# Mutating a minibinder against a PhnB-like protein

The target was a PhnB-like domain-containing protein from Burkholderiales.

Target sequence: MPVLDPYLFFDNNASEAMHFYARTLGGKIEFEQKVKGSPGWESMPPEVAEQAMHIAMSLGDRRLMASDSCGQPFNGRRGVSLSLSYTDLAEARRHFDALADGGKVIMPLGETFWAEAFGMLEDKFGTAWMINGGQKAV

Starting binder sequence: SKYDIQPIEFNENGYLRALVRSKKDGKEVAVGFDTKKDSKERIKKISKQAAEVLGDPELAEVLREKILRLLGLN

A model of the two together, with the target as the first chain:
């Protein structure tokens, strides 16, 4: 059975974003490597030295991974959202509100026909999230 | 094989980024290459430095060979 873990690219703020996700969602940063000190980094532009070469956060049995562009073109993220599912509606509300701080609420967290609580947001780092709490059984 | 190589980026400019993981202890290092411009000598240096980070100097030659094959520089 394959394992599916998301990989995100950021524009010079992957470390800030990933540490924010770890604090907010109760994850743990398991690996963090900057461009500075990476194999071959001396020939890279000096302005990218503090950018993230690779970061991995554990969240339950899943991983969220990320890196910065490191001098490569960055075109943003489109057509992708990360979905978080909760049995604890208070936790879903807390995480929704924290992730949305400084970002955009696309759909306020509220009841739907499939969930006690559902909402959509784009956080301040450009990551799109869906919060799905108290899902009605299928 | 003593390691896994997981490509994590290959963009339109030919930049390749990969995660190298030792199967022995799970230690990891990320590496990046310009597949259009990097010389065989730079690839050798990167492979050696990655092997040092992973604590396995024998990895350097295996890494170099796999990277060169991936880049079509036989």
């Amino acid at each position: 059975m394959p394992v599916l873990d998301p990989y995100l690219f950021f524009d010079n703020n992957a470390s800030e974003a990933m540490h924010f996700y770890a604090r907010t969602l109760g994850g743990k940063i398991e690996f963090e490597q900057k461009v500075k000190g990476s194999p071959g980094w001396e020939s890279m532009p000096p302005e990218v030295a503090e950018q993230a070469m690779h970061i991995a956060m554990s969240l339950g049995d899943r991983r969220l991974m990320a890196s910065d562009s490191c001098g490569q073109p960055f075109n943003g993220r489109r057509g992708v959202s990360l979905s978080l599912s909760y049995t604890d509606l208070a936790e879903a509300r807390r995480h929704f509100d924290a992730l949305a701080d400084g970002g955009k609420v696309i759909m306020p967290l509220g009841e739907t026909f499939w969930a006690e609580a559902f909402g959509m947001l784009e956080d301040k780092f450009g990551t799109a999230w869906m919060i799905n709490g108290g899902q009605k059984a299928v | 094989s003593k390691y896994d190589i997981q490509p994590i980026e290959f963009n339109e400019n030919g930049y390749l980024r990969a995660l190298v993981r030792s199967k022995k202890d799970g230690k990891e290092v990320a590496v990046g290459f310009d597949t259009k411009k990097d010389s065989k000598e730079r690839i050798k240096k990167i492979s050696k430095q990655a092997a040092e980070v992973l604590g396995d100097p024998e990895l350097a030659e295996v890494l170099r060979e796999k990277i060169l094959r991936l880049l079509g520089l036989n």

All structures and binding changes described here came from a computer model judging predicted interfaces, and none was measured.

## Design 1: L19A, A30L, Q49T

In the starting binder, Leu19 on strand 2 lay against target His54, Ala30 on strand 3 made a backbone hydrogen bond to target Gln33, and Gln49 on helix 1 engaged the target's Pro39–Gly40 loop. Mutating all three was strongly disfavored by the calculation. The binder could no longer be placed reliably, so no single mutation could be blamed, and the starting sequence remained the current lead.

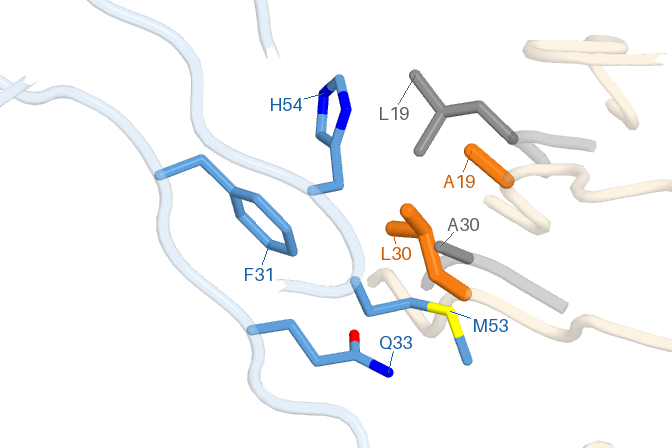
A30L and L19A near target Phe31, Gln33, Met53 and His54, with old side chains in gray, new ones in orange and target residues in blue. Only one of the repeated predictions is pictured each time, with dashes for its possible hydrogen bonds; the discussion ignores those that don't recur across predictions.

## Design 2: F10S

Phe10, on the binder's first strand, had no persistent contact with the target. With serine there, the design ranked higher and became the current lead. The Ser10 backbone hydrogen-bonded to target Gln72, while binder Asn11 gave up its bond to that residue. This exchange did not readily explain the gain.

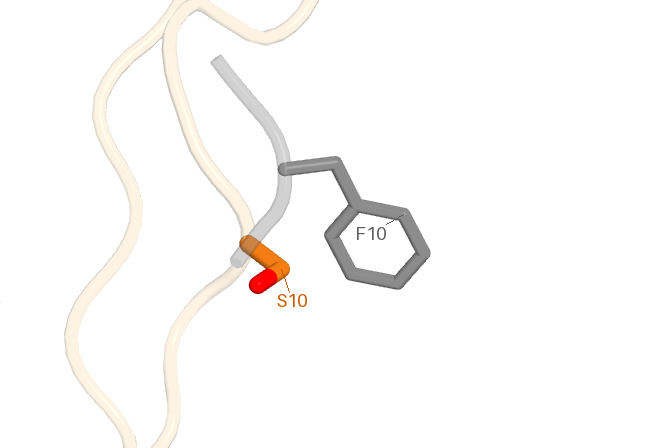
F10S, with no target residue near enough to be drawn.

## Design 3: E9D, G32Y, Q49R

Binder Glu9 rested against target Gln72, Gly32 on strand 3 shared a main-chain hydrogen bond with target Pro39, and Gln49 leaned on the same proline. The triple mutant was a far better predicted binder, and all three mutations were carried forward.

Tyr32 kept the main-chain bond and laid its ring against target Gly40, Ser43 and Met44. Asp9 met target Phe9, and Arg49 stayed on Pro39 while bonding to the backbone of target Gly37. Binder Asn11 also regained its bond to target Gln72. The tyrosine's new packing was a plausible source of the gain, though this design alone could not separate the mutations.

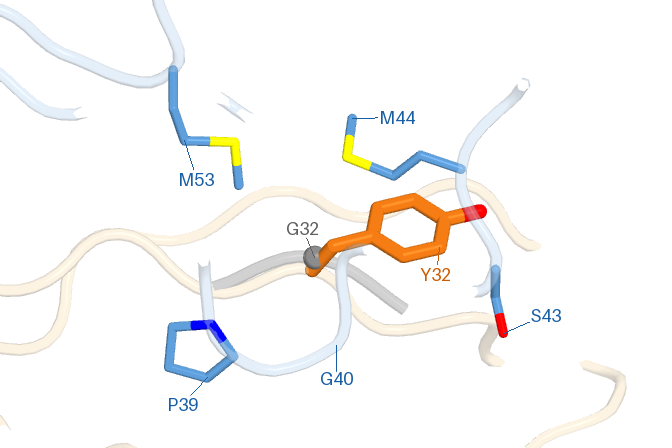
G32Y beside target Pro39, Gly40, Ser43, Met44 and Met53.

## Design 4: Y32G

This mutation returned binder Tyr32, which covered target Gly40, Ser43 and Met44, to glycine. The design ranked far below the current lead. The main-chain bond to target Pro39 survived, but the ring's packing was gone. As the only mutation, it isolated the value of Tyr32, which probably came from filling space against the target's loop and short helix.

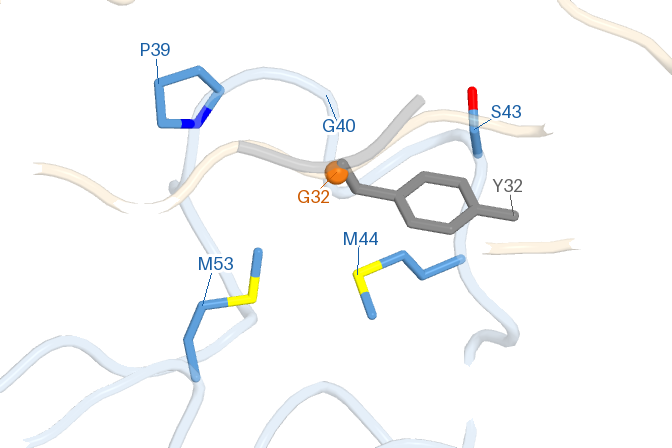
Y32G with target Pro39, Gly40, Ser43, Met44 and Met53.

## Design 5: I8D, R42F

Binder Ile8 sat against the target's Tyr7 and Phe9 rings. Binder Arg42, on helix 1, formed a salt bridge with target Glu42 and hydrogen bonds to Ser43 and the Gly40 backbone. The double mutant badly underperformed in silico and yielded no trustworthy complex. Either mutation could have done it, since one brought a charge to an aromatic patch and the other removed a charge from polar partners.

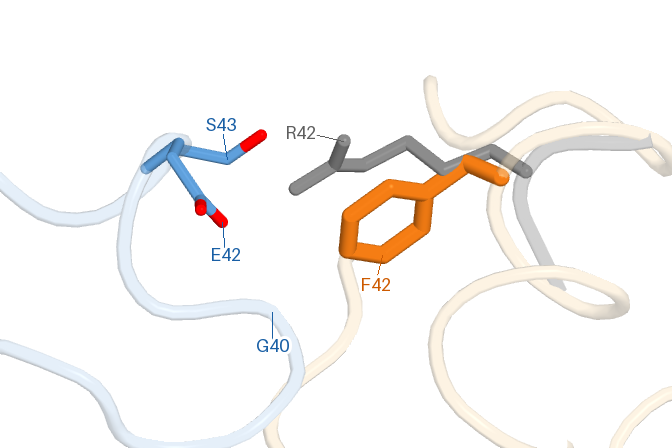
R42F, overlaid on the earlier design's pose, near target Gly40, Glu42 and Ser43.

## Design 6: D9K, I46Y, A50L

Binder Asp9 touched target Phe9, while Ile46 and Ala50 on helix 1 cradled target Pro39, with Ile46 also reaching Gly40. This combination was predicted to bind much more weakly, and its position on the target was uncertain. Two bulkier side chains may have crowded the proline, although the charge reversal at binder position 9 could also have been responsible.

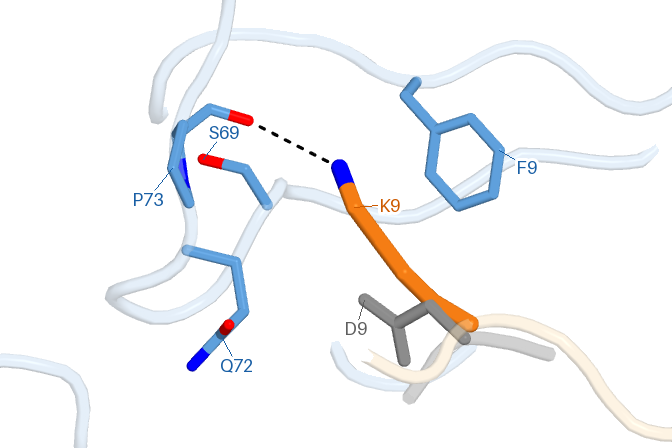
D9K near target Phe9, Ser69, Gln72 and Pro73.

## Design 7: I8Q, N11H

Both mutations fell on binder strand 1, where Ile8 contacted target Tyr7 and Phe9, and Asn11 hydrogen-bonded to target Gln72. The calculation heavily disfavored the pair and gave no dependable binding mode. Together with design 5, this suggested that the aromatic patch preferred a hydrophobic partner, but Ile8 was not mutated alone in either case.

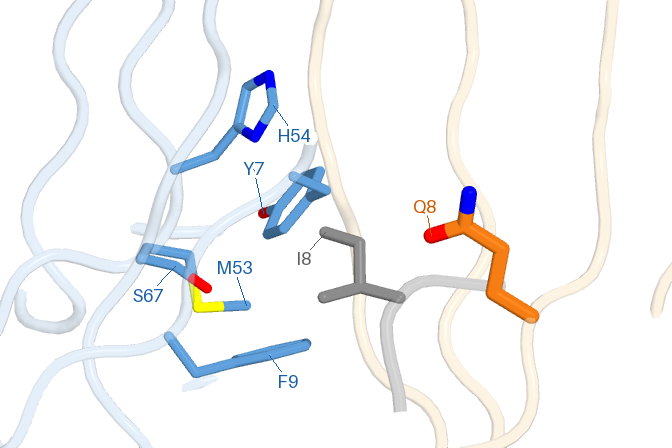
I8Q, superposed on the earlier design's pose, with target Tyr7, Phe9, Met53, His54 and Ser67.

## Design 8: D9G, Y15L

Binder Asp9 lay against target Phe9. Tyr15, on strand 2, contacted target Met44 and Gln72 and hydrogen-bonded to the backbone at Ser69 and Cys70. Replacing both gave a much poorer predicted binder. Gly9 only grazed target Gln72, Leu15 made no lasting contact, and binder Ile8 and Asn11 lost interactions too. The smaller residues apparently loosened this whole edge of the interface.

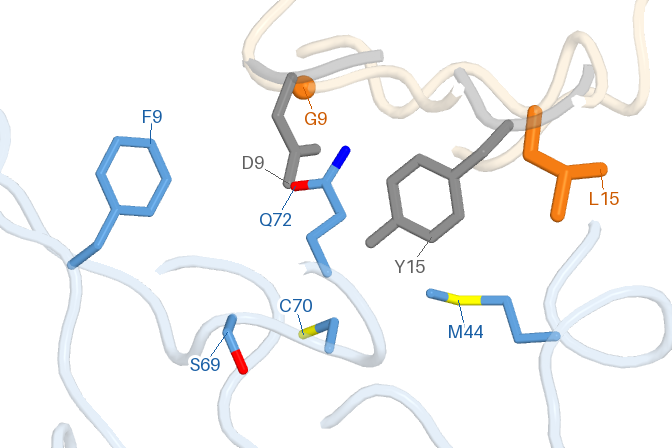
Y15L and D9G with target Phe9, Met44, Ser69, Cys70 and Gln72.

## Design 9: R17M, D38E, I46M

Arg17, on binder strand 2, hydrogen-bonded to target Ser67 and the backbones of Met53 and Asp68, and lay along Met53 and Cys70. Asp38, in a binder loop, just brushed target Ser43, and Ile46 covered target Pro39 and Gly40.

The design ranked much lower. Glu38 and Met46 behaved like their predecessors, but Met17 retained only the contact with target Met53, and binder Arg42 lost its salt bridge. The likeliest cost was the arginine's hydrogen bonding, which methionine could not reproduce.

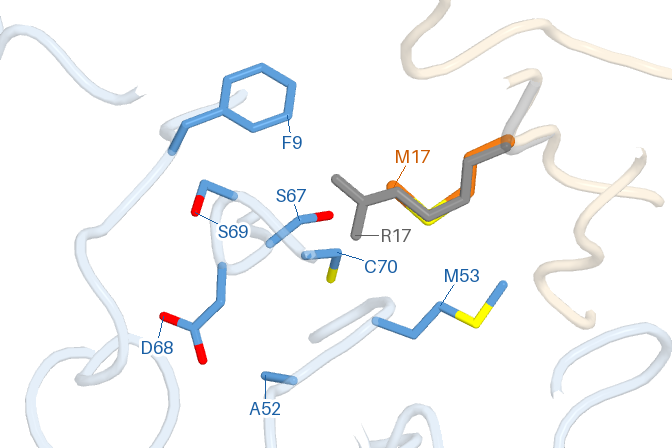
R17M among target Phe9, Ala52, Met53 and Ser67 through Cys70.

## Design 10: N11F, R21K, V29S

Binder Asn11 bonded to target Gln72, Arg21 sat near the like charge of target Arg63, and Val29 pressed against target Pro39. These mutations underperformed in silico by a wide margin. Phe11 and Ser29 made only glancing contacts, and Lys21 left the charge repulsion in place. The design had probably sacrificed a hydrogen bond and a hydrophobic contact for little in return.

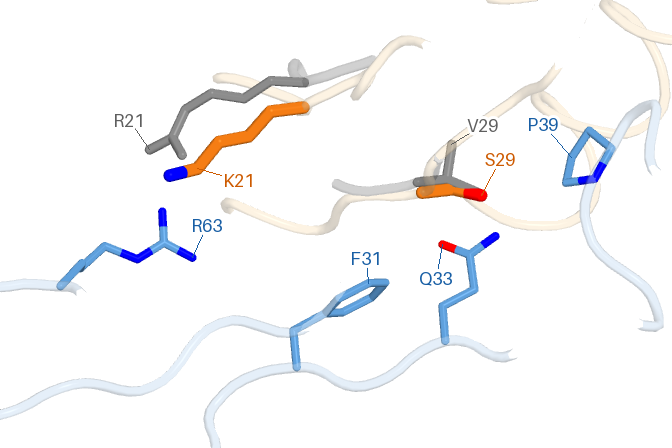
V29S and R21K near target Phe31, Gln33, Pro39 and Arg63.

## Design 11: Y15F, V31L

Binder Tyr15 combined packing against target Met44 and Gln72 with hydrogen bonds to the Ser69–Cys70 backbone, and binder Val31 touched target Pro39. This conservative pair was predicted to bind more weakly than the current lead. Phe15 preserved the packing without the hydrogen bonds, and Leu31 still reached the proline. Either losing the hydroxyl with nothing to compensate or a poorer fit of leucine could have accounted for the drop.

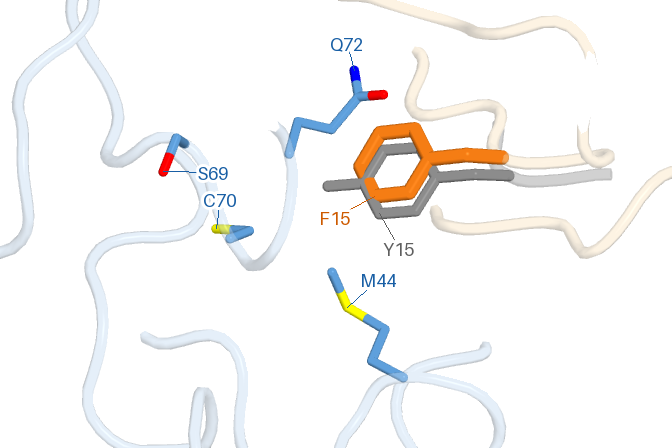
Y15F against target Met44, Ser69, Cys70 and Gln72.

## Design 12: L19K, V31T, A50R

Three nonpolar binder residues were mutated: Leu19, against target His54, and Val31 and Ala50, both against target Pro39. The result ranked far lower, and the model could not settle on an orientation for it. Polar or charged groups were presumably ill suited to these hydrophobic contacts, though their separate effects were unresolved.

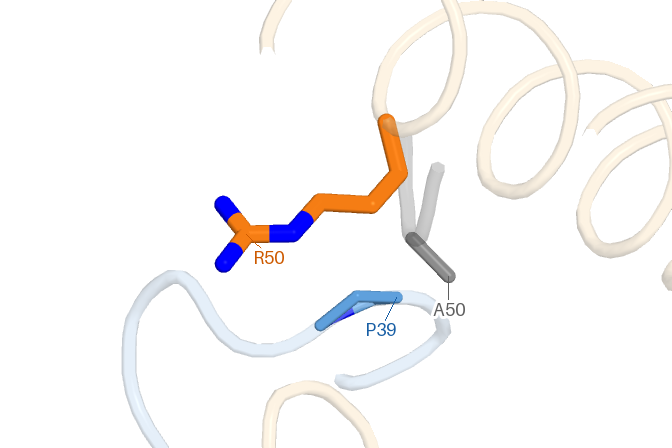
A50R, placed on the earlier design's pose, beside target Pro39.

## Design 13: R17L, L19S

These binder neighbors on strand 2 both faced the target, with Arg17 bonding to its Met53, Ser67 and Asp68, and Leu19 touching its His54. The calculation strongly disfavored the double mutant. Ser19 still met His54, whereas Leu17 kept only packing against Met53. Binder Asn11 and Arg42 also lost hydrogen bonds, while a few contacts appeared elsewhere. As in design 9, a greasy side chain seemed a poor substitute for Arg17.

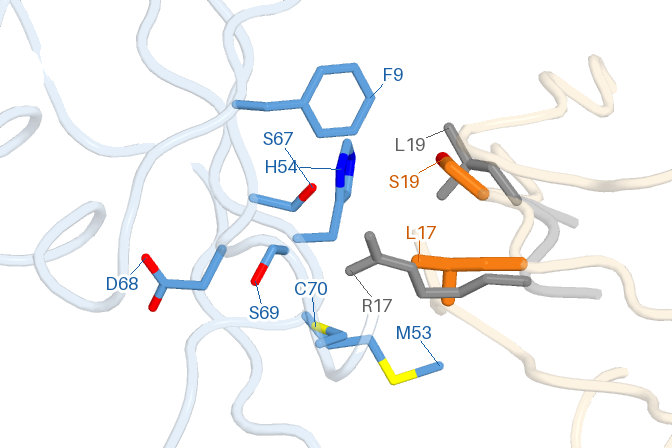
R17L and L19S with target Phe9, Met53, His54 and Ser67 through Cys70.

## Design 14: R17Y, E28D, R42K

Besides replacing Arg17, with its bonds to target Met53, Ser67 and Asp68, this design altered two salt bridges: binder Glu28 to target Arg63, and binder Arg42 to target Glu42. It was a far poorer predicted binder and produced no credible docked structure. Aspartate and lysine conserved the charges, so their shorter reach or the rigid ring at position 17 may have been the problem.

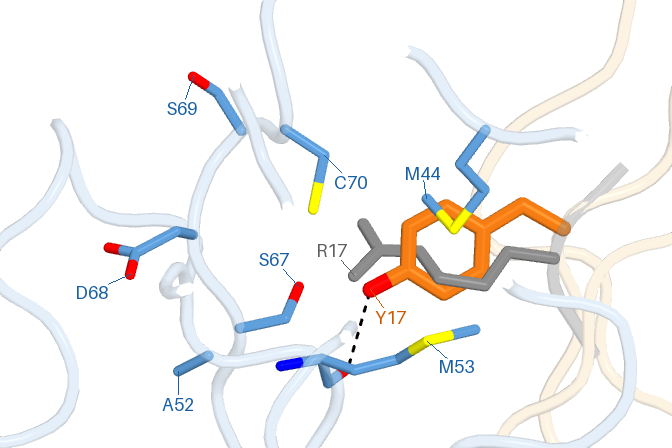
R17Y near target Met44, Ala52, Met53 and Ser67 through Cys70.

## Design 15: Y15W, A18V

Binder Tyr15 lay against target Met44 and Gln72 and bonded to the Ser69–Cys70 backbone, while Ala18, on the same strand, had no regular target partner. The double mutant outperformed the current lead in silico and took its place.

Trp15 lacked the tyrosine's hydrogen bonds but spanned target Met44, Cys70 and Gln72, as binder Arg17 drew away from Cys70. The broader ring may have supplied the compensation that phenylalanine could not. Val18 remained off the interface, but valine suits a β-strand and could have helped by steadying the fold.

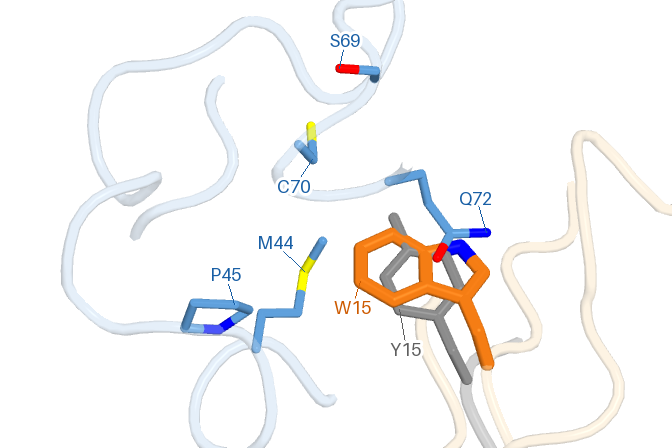
Y15W with target Met44, Pro45, Ser69, Cys70 and Gln72.

## Design 16: E28R, I46Q

In the current lead, Glu28 on strand 3 contacted target Phe31, hydrogen-bonded to His54 and paired with Arg63. Binder Ile46 covered target Pro39 and Gly40. Mutating both was predicted to weaken binding sharply. Arg28 still touched Phe31 but lost His54 and set a positive charge beside Arg63, while Gln46 slipped off Pro39. Turning attraction into repulsion was a likely cause, perhaps compounded by the lost proline contact.

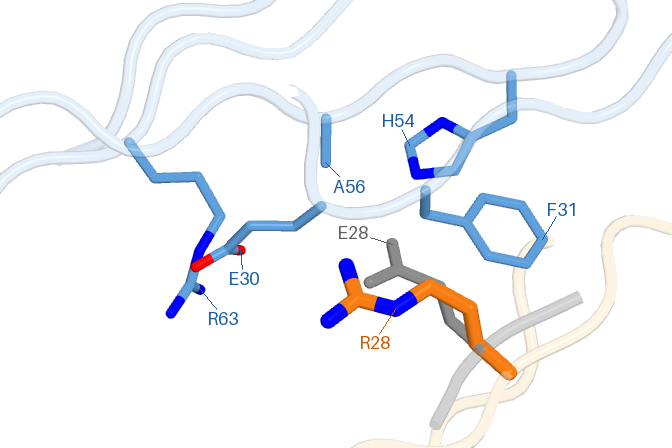
E28R near target Glu30, Phe31, His54, Ala56 and Arg63.

## Design 17: R17K, I46R, R49A

Binder Arg17 was bonded to target Met53, Ser67 and Asp68, and both Ile46 and Arg49 rested on target Pro39. This design fell far down the ranking. Lys17 held the bonds to Met53 and Ser67 but not Asp68, and Ala49 stayed on the proline. Arg46 left Pro39 to engage target Glu42 and Ser43, and binder Arg42 lost its own bridge to Glu42. The new salt bridge thus seemed merely to replace an existing one, at the expense of packing.

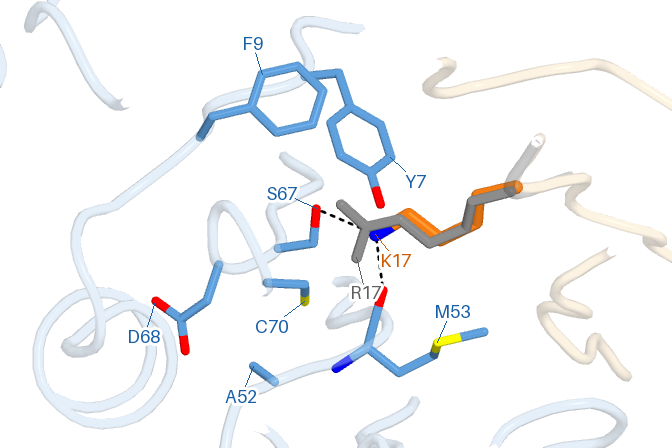
R17K among target Tyr7, Phe9, Ala52, Met53, Ser67, Asp68 and Cys70.

## Design 18: D38N

Asp38, in a binder loop, made only marginal contact with target Ser43. With asparagine, the design ranked about level with the current lead, which was retained. Asn38 gained a hydrogen bond to Ser43, while binder Arg17 lost its bond to target Ser67. Those effects may have canceled, or this peripheral position may have mattered little.

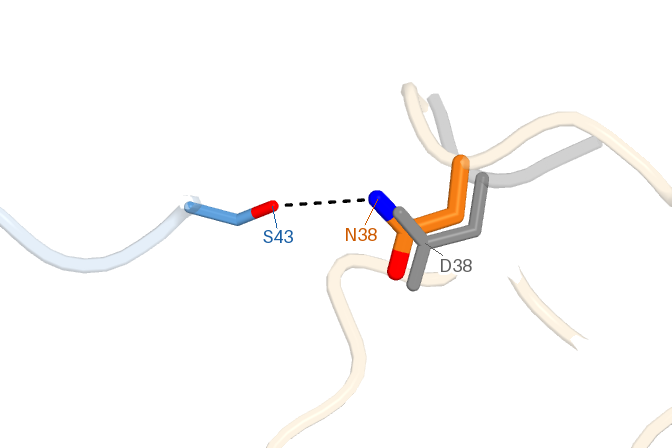
D38N beside target Ser43.

## Design 19: E12K, W15G

Glu12 sat in a binder loop without a consistent target contact, and Trp15 stretched across target Met44, Cys70 and Gln72. The pair was disfavored by the calculation. Neither Lys12 nor Gly15 engaged the target steadily. Losing the ring was the more likely cause, perhaps cushioned by binder Ser10 and Asn11 adding contacts with target Gln72 and Arg17 returning to target Cys70.

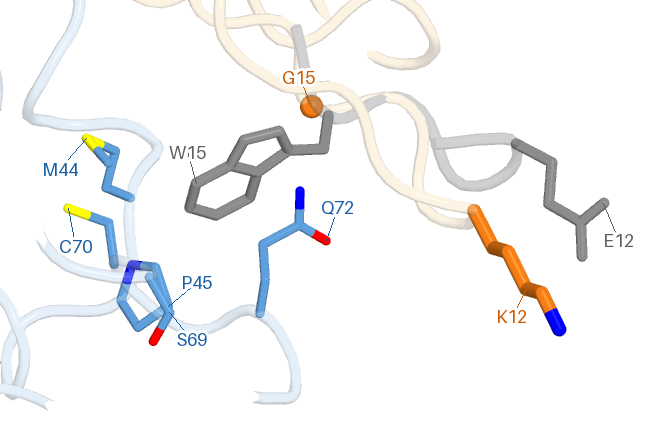
W15G and E12K with target Met44, Pro45, Ser69, Cys70 and Gln72.

## The best design

Design 15 was the best overall, carrying E9D, F10S, Y15W, A18V, G32Y and Q49R. It ranked far above the starting binder, and its interface was predicted with confidence.

Final binder sequence: SKYDIQPIDSNENGWLRVLVRSKKDGKEVAVYFDTKKDSKERIKKISKRAAEVLGDPELAEVLREKILRLLGLN

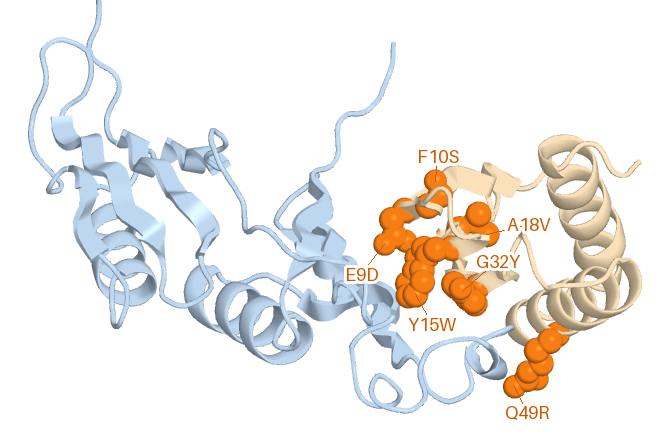
The whole final complex, with the target in pale blue, the binder in pale orange and side chains that differ from the start as orange spheres.

## What this target wants from a binder

The predictions favored aromatic bulk around target Met44. The clearest case was binder Tyr32, which also covered target Gly40 and Ser43 and was tested alone. A large ring at binder position 15 was favored too, with tryptophan in the best design, reaching target Cys70 and Gln72.

Elsewhere, mutations mostly came in groups, so the preferences were less certain. The calculation favored keeping compact nonpolar residues around target Pro39, namely binder Val29, Val31, Ile46 and Ala50, alongside Arg49. It likewise favored hydrophobic Ile8 against target Tyr7 and Phe9, and Leu19 against target His54.

Among the binder's polar residues, the predictions favored Arg17 for hydrogen bonding to target Met53, Ser67 and Asp68; every design that replaced it ranked far lower, even with lysine. They also favored Glu28 opposite target Arg63, Arg42 opposite target Glu42, and Asn11 beside target Gln72.

The mutations to avoid, on these predictions, were those that stripped away the aromatic rings, put charge or extra bulk into the snug hydrophobic contacts, or replaced the acid facing target Arg63 with a positive residue. An added hydrogen bond or salt bridge did not by itself make a better predicted binder.